# Supplementary Note: Sequential Edits to a Minibinder Against a Helix-Turn-Helix Protein

The target was a helix-turn-helix protein from *Desulfobacter*.

Target sequence: MFICMENEPKIFAAWLKKFIKDDKKITAKALAKKINCDPTTISSYIRGRTQPGYEVRKAILDITSVPHEKMMADGRAALVKPNDPAIEKRLSELEKRLNQGKETLRTDIATERHRKVIDKFKDKDLALKLNEILLEIEQMDNSALKEAETVLSLLKIKIEQESTKKRTANGED

Starting minibinder sequence: SPKSLKGLSEEEKERIKYIEKIKEIFEALFRKYLEAQSDDPKARKEFKKRLESAEKKLEKILKRYKKGKKQ

Co-folded model of the target and the binder:
């Protein structure tokens, strides 16, 4: 059966790894005992060497009491490799909000573009704050939007003046 | 992409215009910041200071909006 979704087995493995290794909600040994398998089978699932079938994945979610949608969300978040856990959380929240946008294809492209831009910033905390504010700005009333536009326009003008000044100071005509 | 303004209230038309302008400015600022990162450490540091100042001003606007929304 062809699935058009993201690589669900990879997402499941990332979720399971986080659930066992990082959050320590259950040990691999304890989980293996509950589903009647060898602990090395659980390790193989986490590493992606073998992929549990639908029934095994469902059994694991039932035993851990984790809904499928939460497993998918947590697994997607765990696939991001951030420098800082706080940054990882904020990136996951931003991605979720962008993916829930009304224009799905445009939102998917915007999410990828924002991720690539944030990854290039050496000061990721600042980049994340600015993107979070941008998403909130669209919900403001016209008075607040006008104020925000003014702040950003003044910044743009100042930066453009700095670029012109450097070109002129370098003198080259 | 701009949407058709036909049938929208004057308030909604004005809103769309401000949002479009804000998005354009953000894209231009991000492009300039990436250029500064690759060109000159002094320029990058100065650009960062300007972004931090703008971030603080935008944060104040957002907080005031959210506080007024609570009534």
């Amino acid at each position: 059966m062809f699935i058009c979704m993201e690589n669900e087995p990879k997402i499941f493995a990332a979720w399971l790894k986080k659930f066992i290794k990082d959050d320590k909600k259950i040990t691999a040994k304890a989980l293996a005992k509950k589903i009647n398998c060898d602990p090395t089978t659980i390790s193989s699932y986490i590493r992606g060497r073998t992929q549990p079938g639908y029934e095994v994945r469902k059994a694991i979610l039932d035993i851990t009491s984790v809904p499928h949608e939460k497993m998918m969300a947590d697994g997607r978040a765990a696939l991001v490799k951030p420098n800082d856990p706080a940054i990882e959380k904020r990136l996951s929240e931003l991605e979720k909000r962008l993916n829930q946008g009304k224009e799905t294809l445009r939102t998917d492209i915007a999410t990828e573009r924002h991720r690539k831009v944030i990854d290039k910033f050496k000061d990721k905390d600042l980049a994340l704050k600015l993107n979070e504010i941008l998403l909130e700005i669209e919900q403001m009333d016209n008075s607040a939007l006008k104020e925000a536009e003014t702040v950003l326009s003044l910044l743009k003008i100042k930066i453009e003046q700095e670029s012109t000044k450097k070109r002129t100071a370098n003198g080259e005509d | 992409s701009p949407k058709s303004l036909k049938g929208l209230s004057e308030e909604e038309k004005e809103r769309i215009k401000y949002i479009e302008k804000i998005k354009e400015i953000f894209e231009a600022l991000f492009r300039k910041y990436l250029e500064a990162q690759s060109d000159d450490p002094k320029a990058r540091k100065e650009f960062k200071k300007r972004l931090e100042s703008a971030e603080k001003k935008l944060e104040k606007i957002l907080k005031r909006y959210k506080k007024g929304k609570k009534q």

All structures and binding effects described here were computed, not measured in a laboratory.

## K21E and L58Y

The first mutant combined K21E and L58Y, both on helical positions. The interface with the target after these edits was predicted to be far less stable, and the starting sequence remained the working design. Lys21 had packed on target Glu149, and Leu58 on target Ile133, Ala148, Val151 and Leu152. The mutant gave no reliable pose, so its new contacts could not be read. Placing Glu21 near Glu149 probably introduced charge repulsion, but the two edits could not be separated.

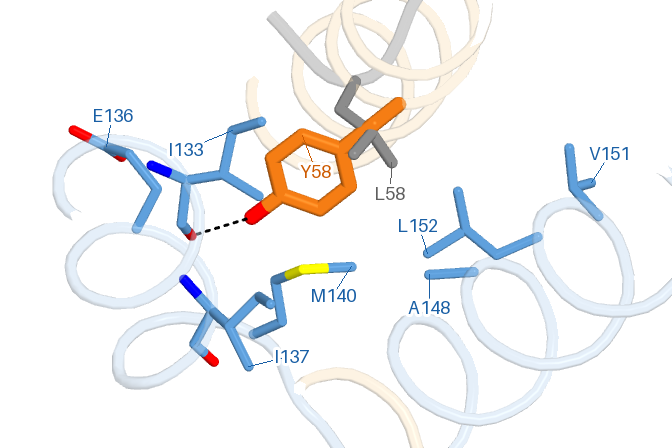
Close-up of L58Y, with the old side chain in gray, the new one in orange and target residues Ile133, Glu136, Ile137, Met140, Ala148, Val151 and Leu152 in blue. Only one of the repeated predictions is pictured each time, with dashes for its possible hydrogen bonds; some don't hold up in repeat predictions, and the text doesn't count them.

## A28L and K32S

This mutant carried A28L and K32S, both in helix 1. Following the edits, the complex with the target was predicted to be about equally stable, and neither edit was kept. Ala28 had only grazed target Lys156, whereas Leu28 packed against it. Position 32 made marginal contact before and after: Lys32 lay near target Ile159 and Ser163, Ser32 near Ile159 alone. Elsewhere, binder Asp40 lost its salt bridge with target Lys166, which may have offset the added packing.

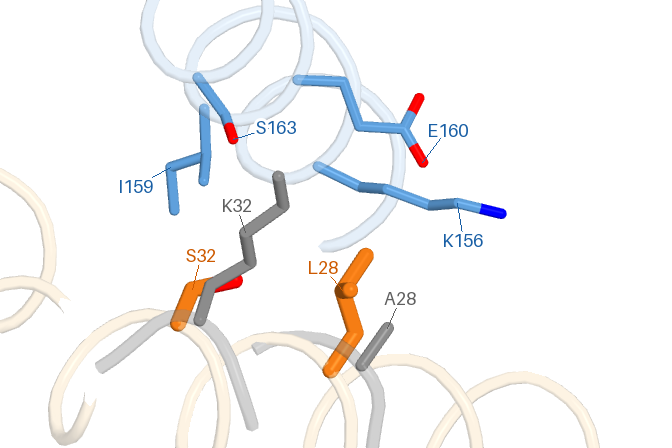
Close-up of A28L and K32S with target residues Lys156, Ile159, Glu160 and Ser163.

## K66R

The single edit K66R lay near the end of helix 2. Binding by the K66R variant was predicted to resemble that of the working design, which stayed unchanged. Lys66 had come only marginally close to target Glu136; Arg66 formed a salt bridge with it. Binder Glu59 also gained packing on target Ile133. Both side chains are positively charged, which may be why the exchange mattered so little.

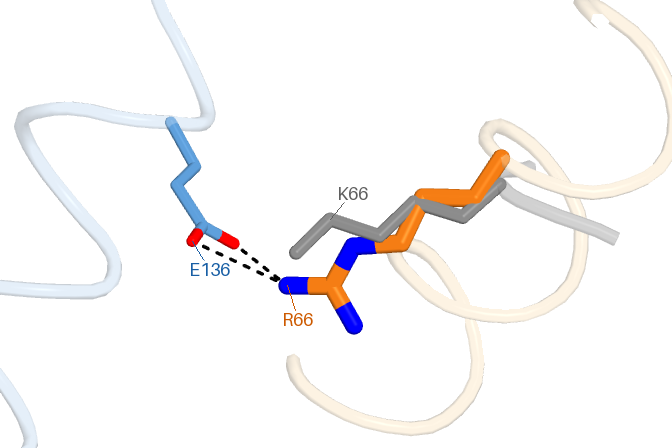
Close-up of K66R with target residue Glu136.

## L34Y

The edit L34Y replaced an aliphatic side chain in helix 1 with an aromatic one. Binding-wise, the variant was predicted to be essentially unchanged, and Leu34 was retained. Leu34 had packed on target Lys120 and Phe121, while Tyr34 kept only the Lys120 contact. The loss of the Phe121 contact had no clear predicted cost, and the contacts do not show what compensated for it.

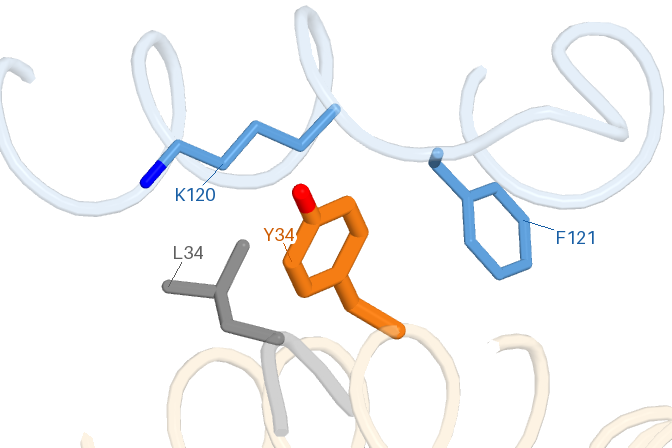
Close-up of L34Y with target residues Lys120 and Phe121.

## L58E

The edit L58E placed an acidic side chain in the middle of helix 2. Modelled in complex with the target, the variant was seemingly a far weaker binder, and Leu58 stayed in the working design. Leu58 had rested on target Ile133, Ala148, Val151 and Leu152, an entirely nonpolar set. No dependable pose was obtained with Glu58. A charged group was probably poorly suited to these nonpolar surroundings.

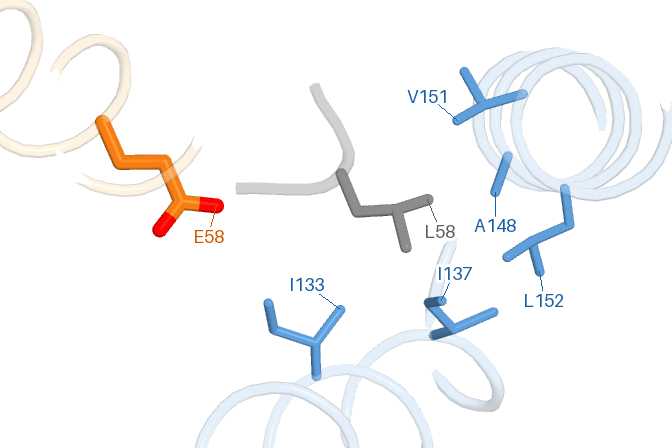
Close-up of L58E, laid onto the earlier design's pose, with target residues Ile133, Ile137, Ala148, Val151 and Leu152.

## A28E and R31H

This mutant joined A28E to R31H, both in helix 1. The interface with the target after these edits was predicted to be more stable, and both were carried into the working design. Ala28 had barely reached target Lys156; Glu28 packed on it and formed a salt bridge. Arg31 had no steady target contact, and His31 only skimmed target Val117. The opposite charges of Glu28 and Lys156 plausibly helped, although the pair was not tested separately.

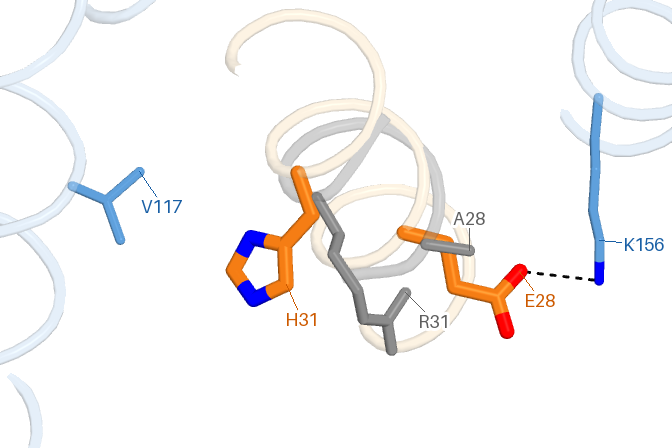
Close-up of A28E and R31H with target residues Val117 and Lys156.

## F26T, R50V and L62V

Three edits were made together: F26T in helix 1, and R50V and L62V in helix 2. Following them, the complex with the target was predicted to be more stable, and all three were carried forward. Phe26 had packed on target Leu130, Leu134 and Leu152; Thr26 met His114 and Leu134. Arg50 had packed on target Leu155 and Lys158, close to the like charge of Lys158, and had formed a salt bridge with Glu162; Val50 packed on Ile159. Leu62 had touched target Glu136 and Met140, and Val62 added Ile137. The pose also shifted, bringing binder Ile16 onto target Leu91 and Leu94, and binder Lys17 into a salt bridge with target Glu88. The gain therefore cannot be assigned to any one edit.

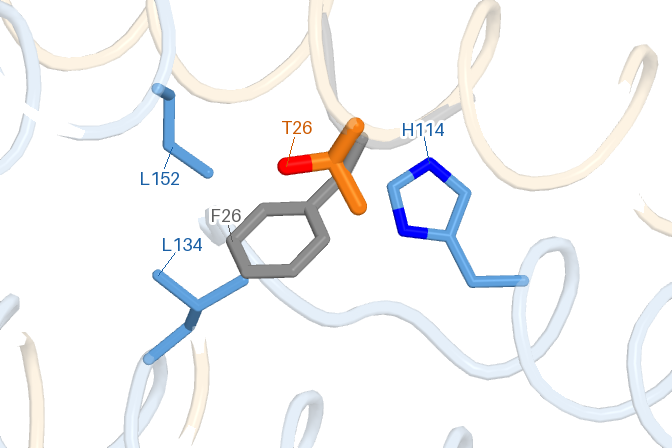
Close-up of F26T, with the old binder laid onto the new pose, and target residues His114, Leu134 and Leu152.

## I19R and E27N

This mutant combined I19R and E27N in helix 1. Binding by the variant was predicted to surpass that of the working design, and both edits were adopted. Ile19 had packed on target Glu138 and Leu145. Arg19 kept the Glu138 contact and added a hydrogen bond to that residue's backbone. Glu27 had only brushed target His114, while Asn27 packed on it. Arginine's polar, positively charged side chain probably suited Glu138 better than isoleucine did, but the contribution of Asn27 was not isolated.

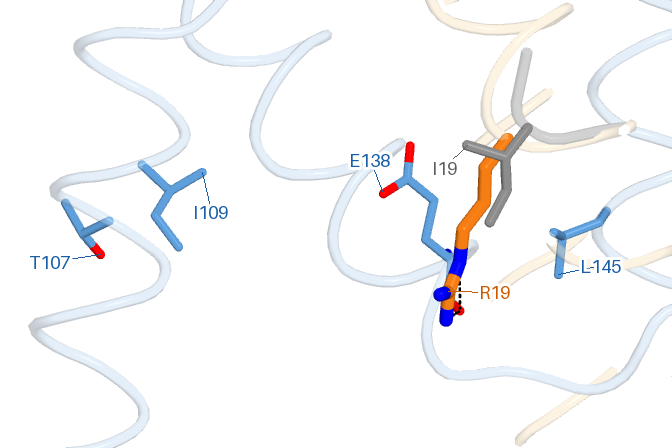
Close-up of I19R with target residues Thr107, Ile109, Glu138 and Leu145.

## E28P and L34R

This mutant paired E28P with L34R in helix 1. Binding-wise, it was predicted to be impaired, and the working design kept Glu28 and Leu34. Pro28 had no steady target contact, so the salt bridge between Glu28 and target Lys156 disappeared. Leu34 had packed on target Val117, Lys120 and Phe121; Arg34 retained only Phe121. Contacts lost at both sites plausibly contributed, in proportions that remain unknown.

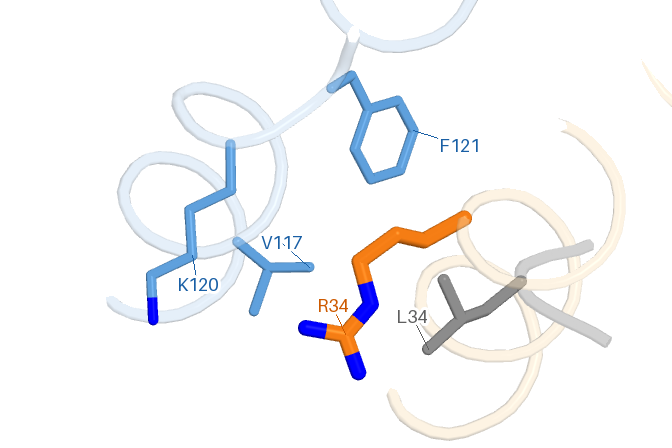
Close-up of L34R with target residues Val117, Lys120 and Phe121.

## I61L

The edit I61L exchanged two aliphatic side chains of similar size in helix 2. Modelled in complex with the target, the variant was seemingly a weaker binder, and Ile61 was retained. Ile61 had packed on target Ile137, Ala144, Glu147 and Ala148; Leu61 lost Ile137 and kept the others. Binder Phe30 also lost its contact with target Val117. Because both side chains are nonpolar, the difference probably reflected fit rather than polarity.

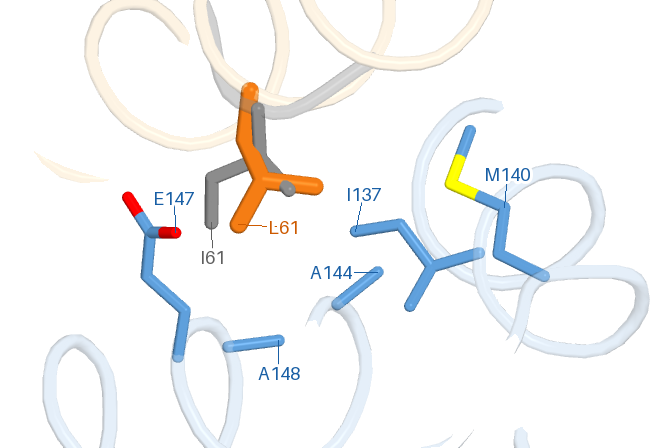
Close-up of I61L, with the old binder laid onto the new pose, and target residues Ile137, Met140, Ala144, Glu147 and Ala148.

## E11N and F30L

This mutant combined E11N and F30L in helix 1. The interface with the target after these edits was predicted to be far less stable, and neither was kept. Residue 11 hydrogen-bonded to target Asn142 through its own backbone before and after the change. Phe30, in contrast, had packed on target His114, Val117, Ile118, Phe121, Ala127 and Leu130, whereas Leu30 touched only Ala127. The smaller, non-aromatic side chain probably filled this site poorly, although the edits were tested together.

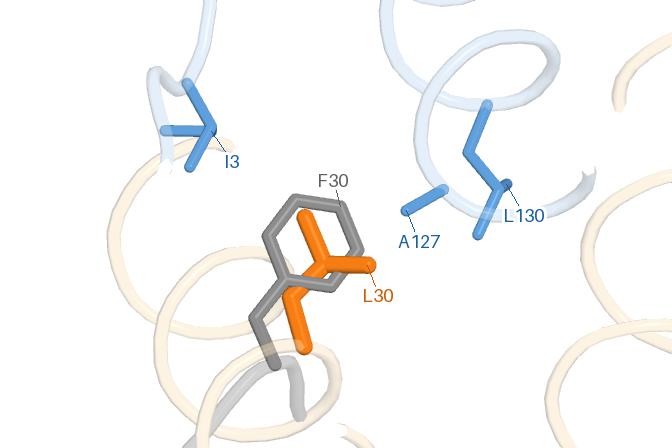
Close-up of F30L, with the old binder laid onto the new pose, and target residues Ile3, Ala127 and Leu130.

## I22W and E52W

Here I22W in helix 1 was combined with E52W in helix 2. Following these edits, the complex with the target was predicted to be about equally stable, and the working design stayed as it was. Ile22 had packed on target Leu134, Glu149 and Leu152. Trp22 kept these, added Ile137, Glu138, Leu145 and Ala148, and hydrogen-bonded to the backbone of Leu134. Glu52 had packed on target Leu126, but Trp52 had no steady contact. The broader contact at position 22 may have been offset by losses elsewhere, including the hydrogen bond from binder Arg15 to the backbone of target Glu138.

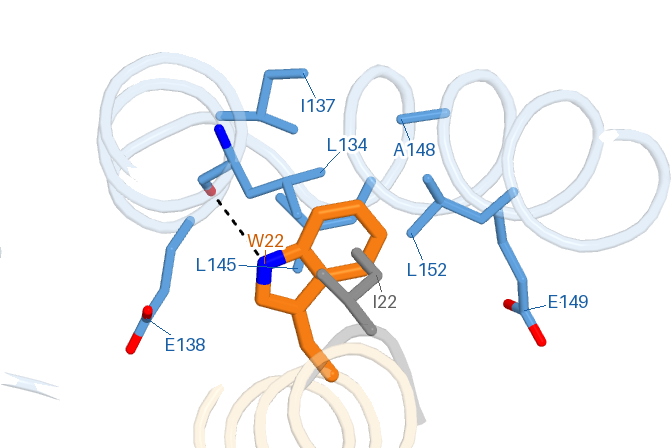
Close-up of I22W with target residues Leu134, Ile137, Glu138, Leu145, Ala148, Glu149 and Leu152.

## F30L and Q37L

This mutant placed F30L alongside Q37L, the latter in the loop between the helices. Binding by the variant was predicted to trail far behind that of the working design, which kept both original residues. Leu30 held none of the six target contacts made by Phe30. Gln37 had hydrogen-bonded to the backbone of target Lys122, while Leu37 only approached Asp123. Nonpolar leucine could not replace that hydrogen bond, but the separate effects of the two edits remained unresolved.

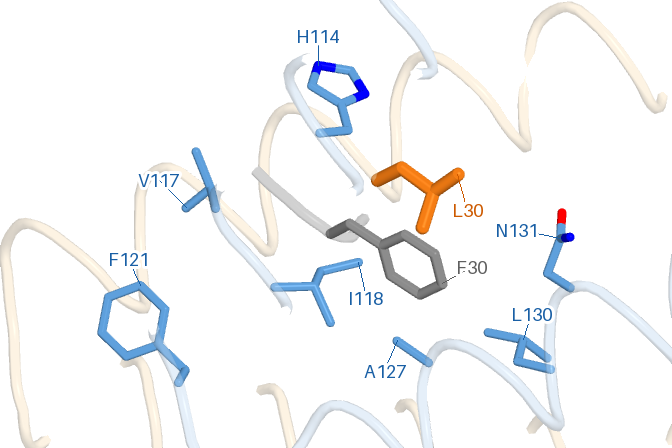
Close-up of F30L with target residues His114, Val117, Ile118, Phe121, Ala127, Leu130 and Asn131.

## T26I and E46D

The next mutant contained T26I in helix 1 and E46D in helix 2. Binding-wise, it was predicted to be about unchanged, and neither edit was carried forward. Thr26 had packed on target His114 and Leu134. In a shifted pose, Ile26 kept Leu134 and met Phe2, Ile3 and Leu152. Glu46 had no steady contact, and Asp46 only neared target Lys166. The new nonpolar packing was perhaps balanced by lost contacts, including that between binder Asn27 and target His114.

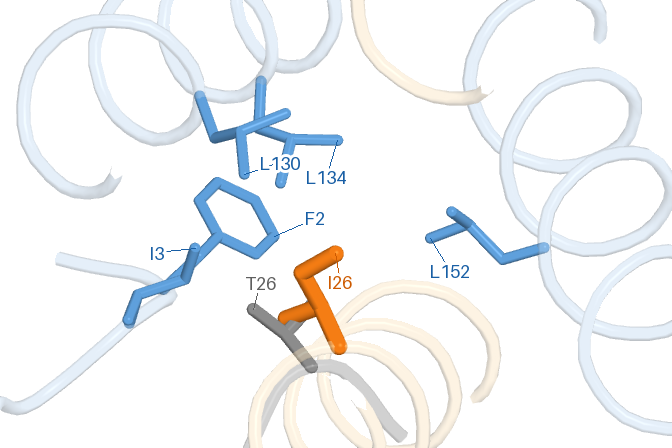
Close-up of T26I, with the old binder laid onto the new pose, and target residues Phe2, Ile3, Leu130, Leu134 and Leu152.

## F30N and L34T

This mutant carried F30N and L34T, both in helix 1. Modelled in complex with the target, it was seemingly a far weaker binder, and Phe30 and Leu34 were retained. The pose shifted: Asn30 packed on target Met1, Ile3 and Cys4 and hydrogen-bonded to the backbones of Ile3 and Cys4, but lost every contact Phe30 had made. Thr34 lost target Val117, Lys120 and Phe121 without a steady replacement. The new polar contacts apparently did not compensate for the lost nonpolar packing.

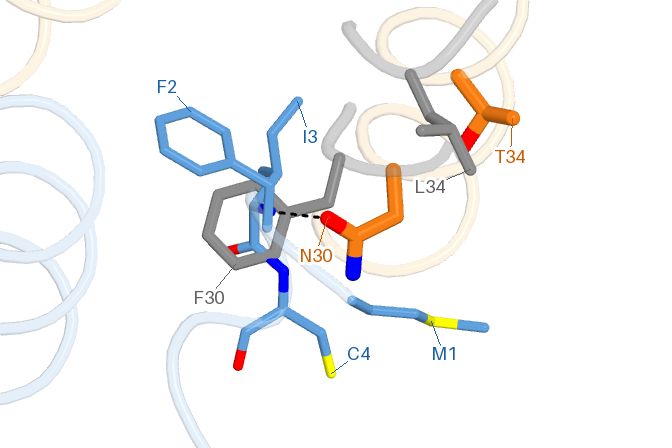
Close-up of F30N and L34T, with the old binder laid onto the new pose, and target residues Met1, Phe2, Ile3 and Cys4.

## L29V and F30M

This mutant joined L29V to F30M at neighboring positions in helix 1. The interface with the target after these edits was predicted to be less stable, and the working design was not altered. Val29 exchanged Leu29's contact with target Lys156 for packing on Leu155 and Ile159. Met30 kept target Phe121 and Ala127 but lost His114, Val117, Ile118 and Leu130. Nonpolar, non-aromatic methionine may have been only a partial substitute for phenylalanine, though L29V could also have contributed.

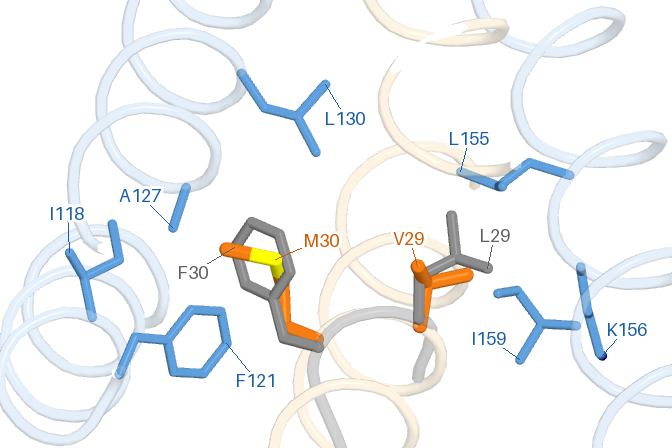
Close-up of F30M and L29V, with the old binder laid onto the new pose, and target residues Ile118, Phe121, Ala127, Leu130, Leu155, Lys156 and Ile159.

## F47L

The single edit F47L lay in helix 2. Following it, the complex with the target was predicted to be more stable, and Leu47 entered the working design. Phe47 had packed on target Ile159; Leu47 kept that contact and added Glu162. Elsewhere, binder Lys21 gained a salt bridge with target Glu149, while binder Arg15 packed on Leu145 but lost its hydrogen bond to the backbone of Glu138. The smaller leucine possibly fitted better beside Ile159.

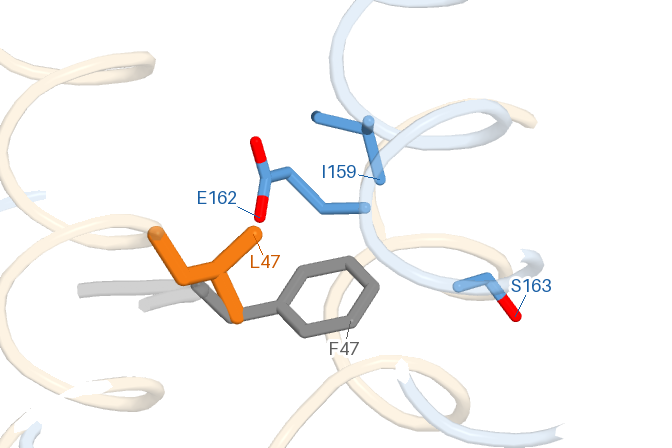
Close-up of F47L with target residues Ile159, Glu162 and Ser163.

## The Resulting Design

The F47L mutant was the best design overall, and its predicted binding was far better than that of the starting sequence. It carried I19R, F26T, E27N, A28E, R31H, F47L, R50V and L62V.

Final minibinder sequence: SPKSLKGLSEEEKERIKYREKIKEITNELFHKYLEAQSDDPKARKELKKVLESAEKKLEKIVKRYKKGKKQ

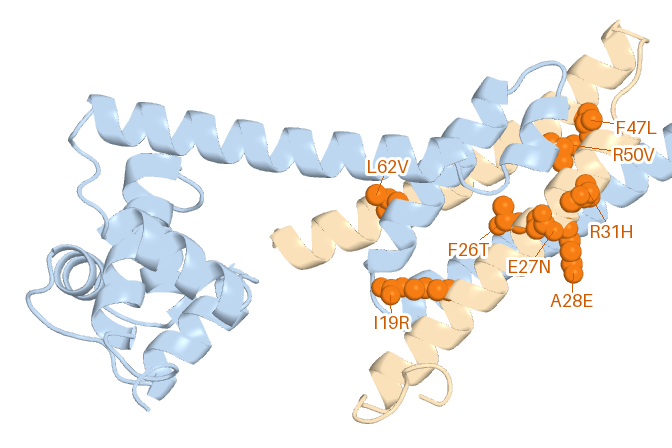
The whole final complex, with the target in pale blue, the binder in pale orange and the side chains that differ from the start shown as orange spheres.

## What This Target Wants From a Binder

The predictions favored a two-helix binder with a nonpolar core and charges matched at its edges. Leu58 was central: glutamate alone was strongly unfavorable there, and tyrosine failed alongside K21E. Phe30 appeared to need a large aromatic side chain, since leucine, asparagine and methionine all accompanied losses, though always with a second edit. Ile61 was favored over leucine, and Leu47 over phenylalanine, so fit mattered even among nonpolar residues.

At the edges, the models favored an acidic residue at position 28, facing target Lys156, and arginine at position 19, near target Glu138; both arrived with partner edits. Either lysine or arginine served at position 66, near target Glu136. Position 34 accepted leucine or tyrosine, whereas arginine and threonine appeared only in weaker combinations.

The predictions advised against placing charge in the nonpolar patch around Leu58, shrinking Phe30, or giving up the Glu28 salt bridge. They also cautioned against counting contacts alone: Trp22 and Ile26 each gained packing in their mutants without a predicted improvement in binding.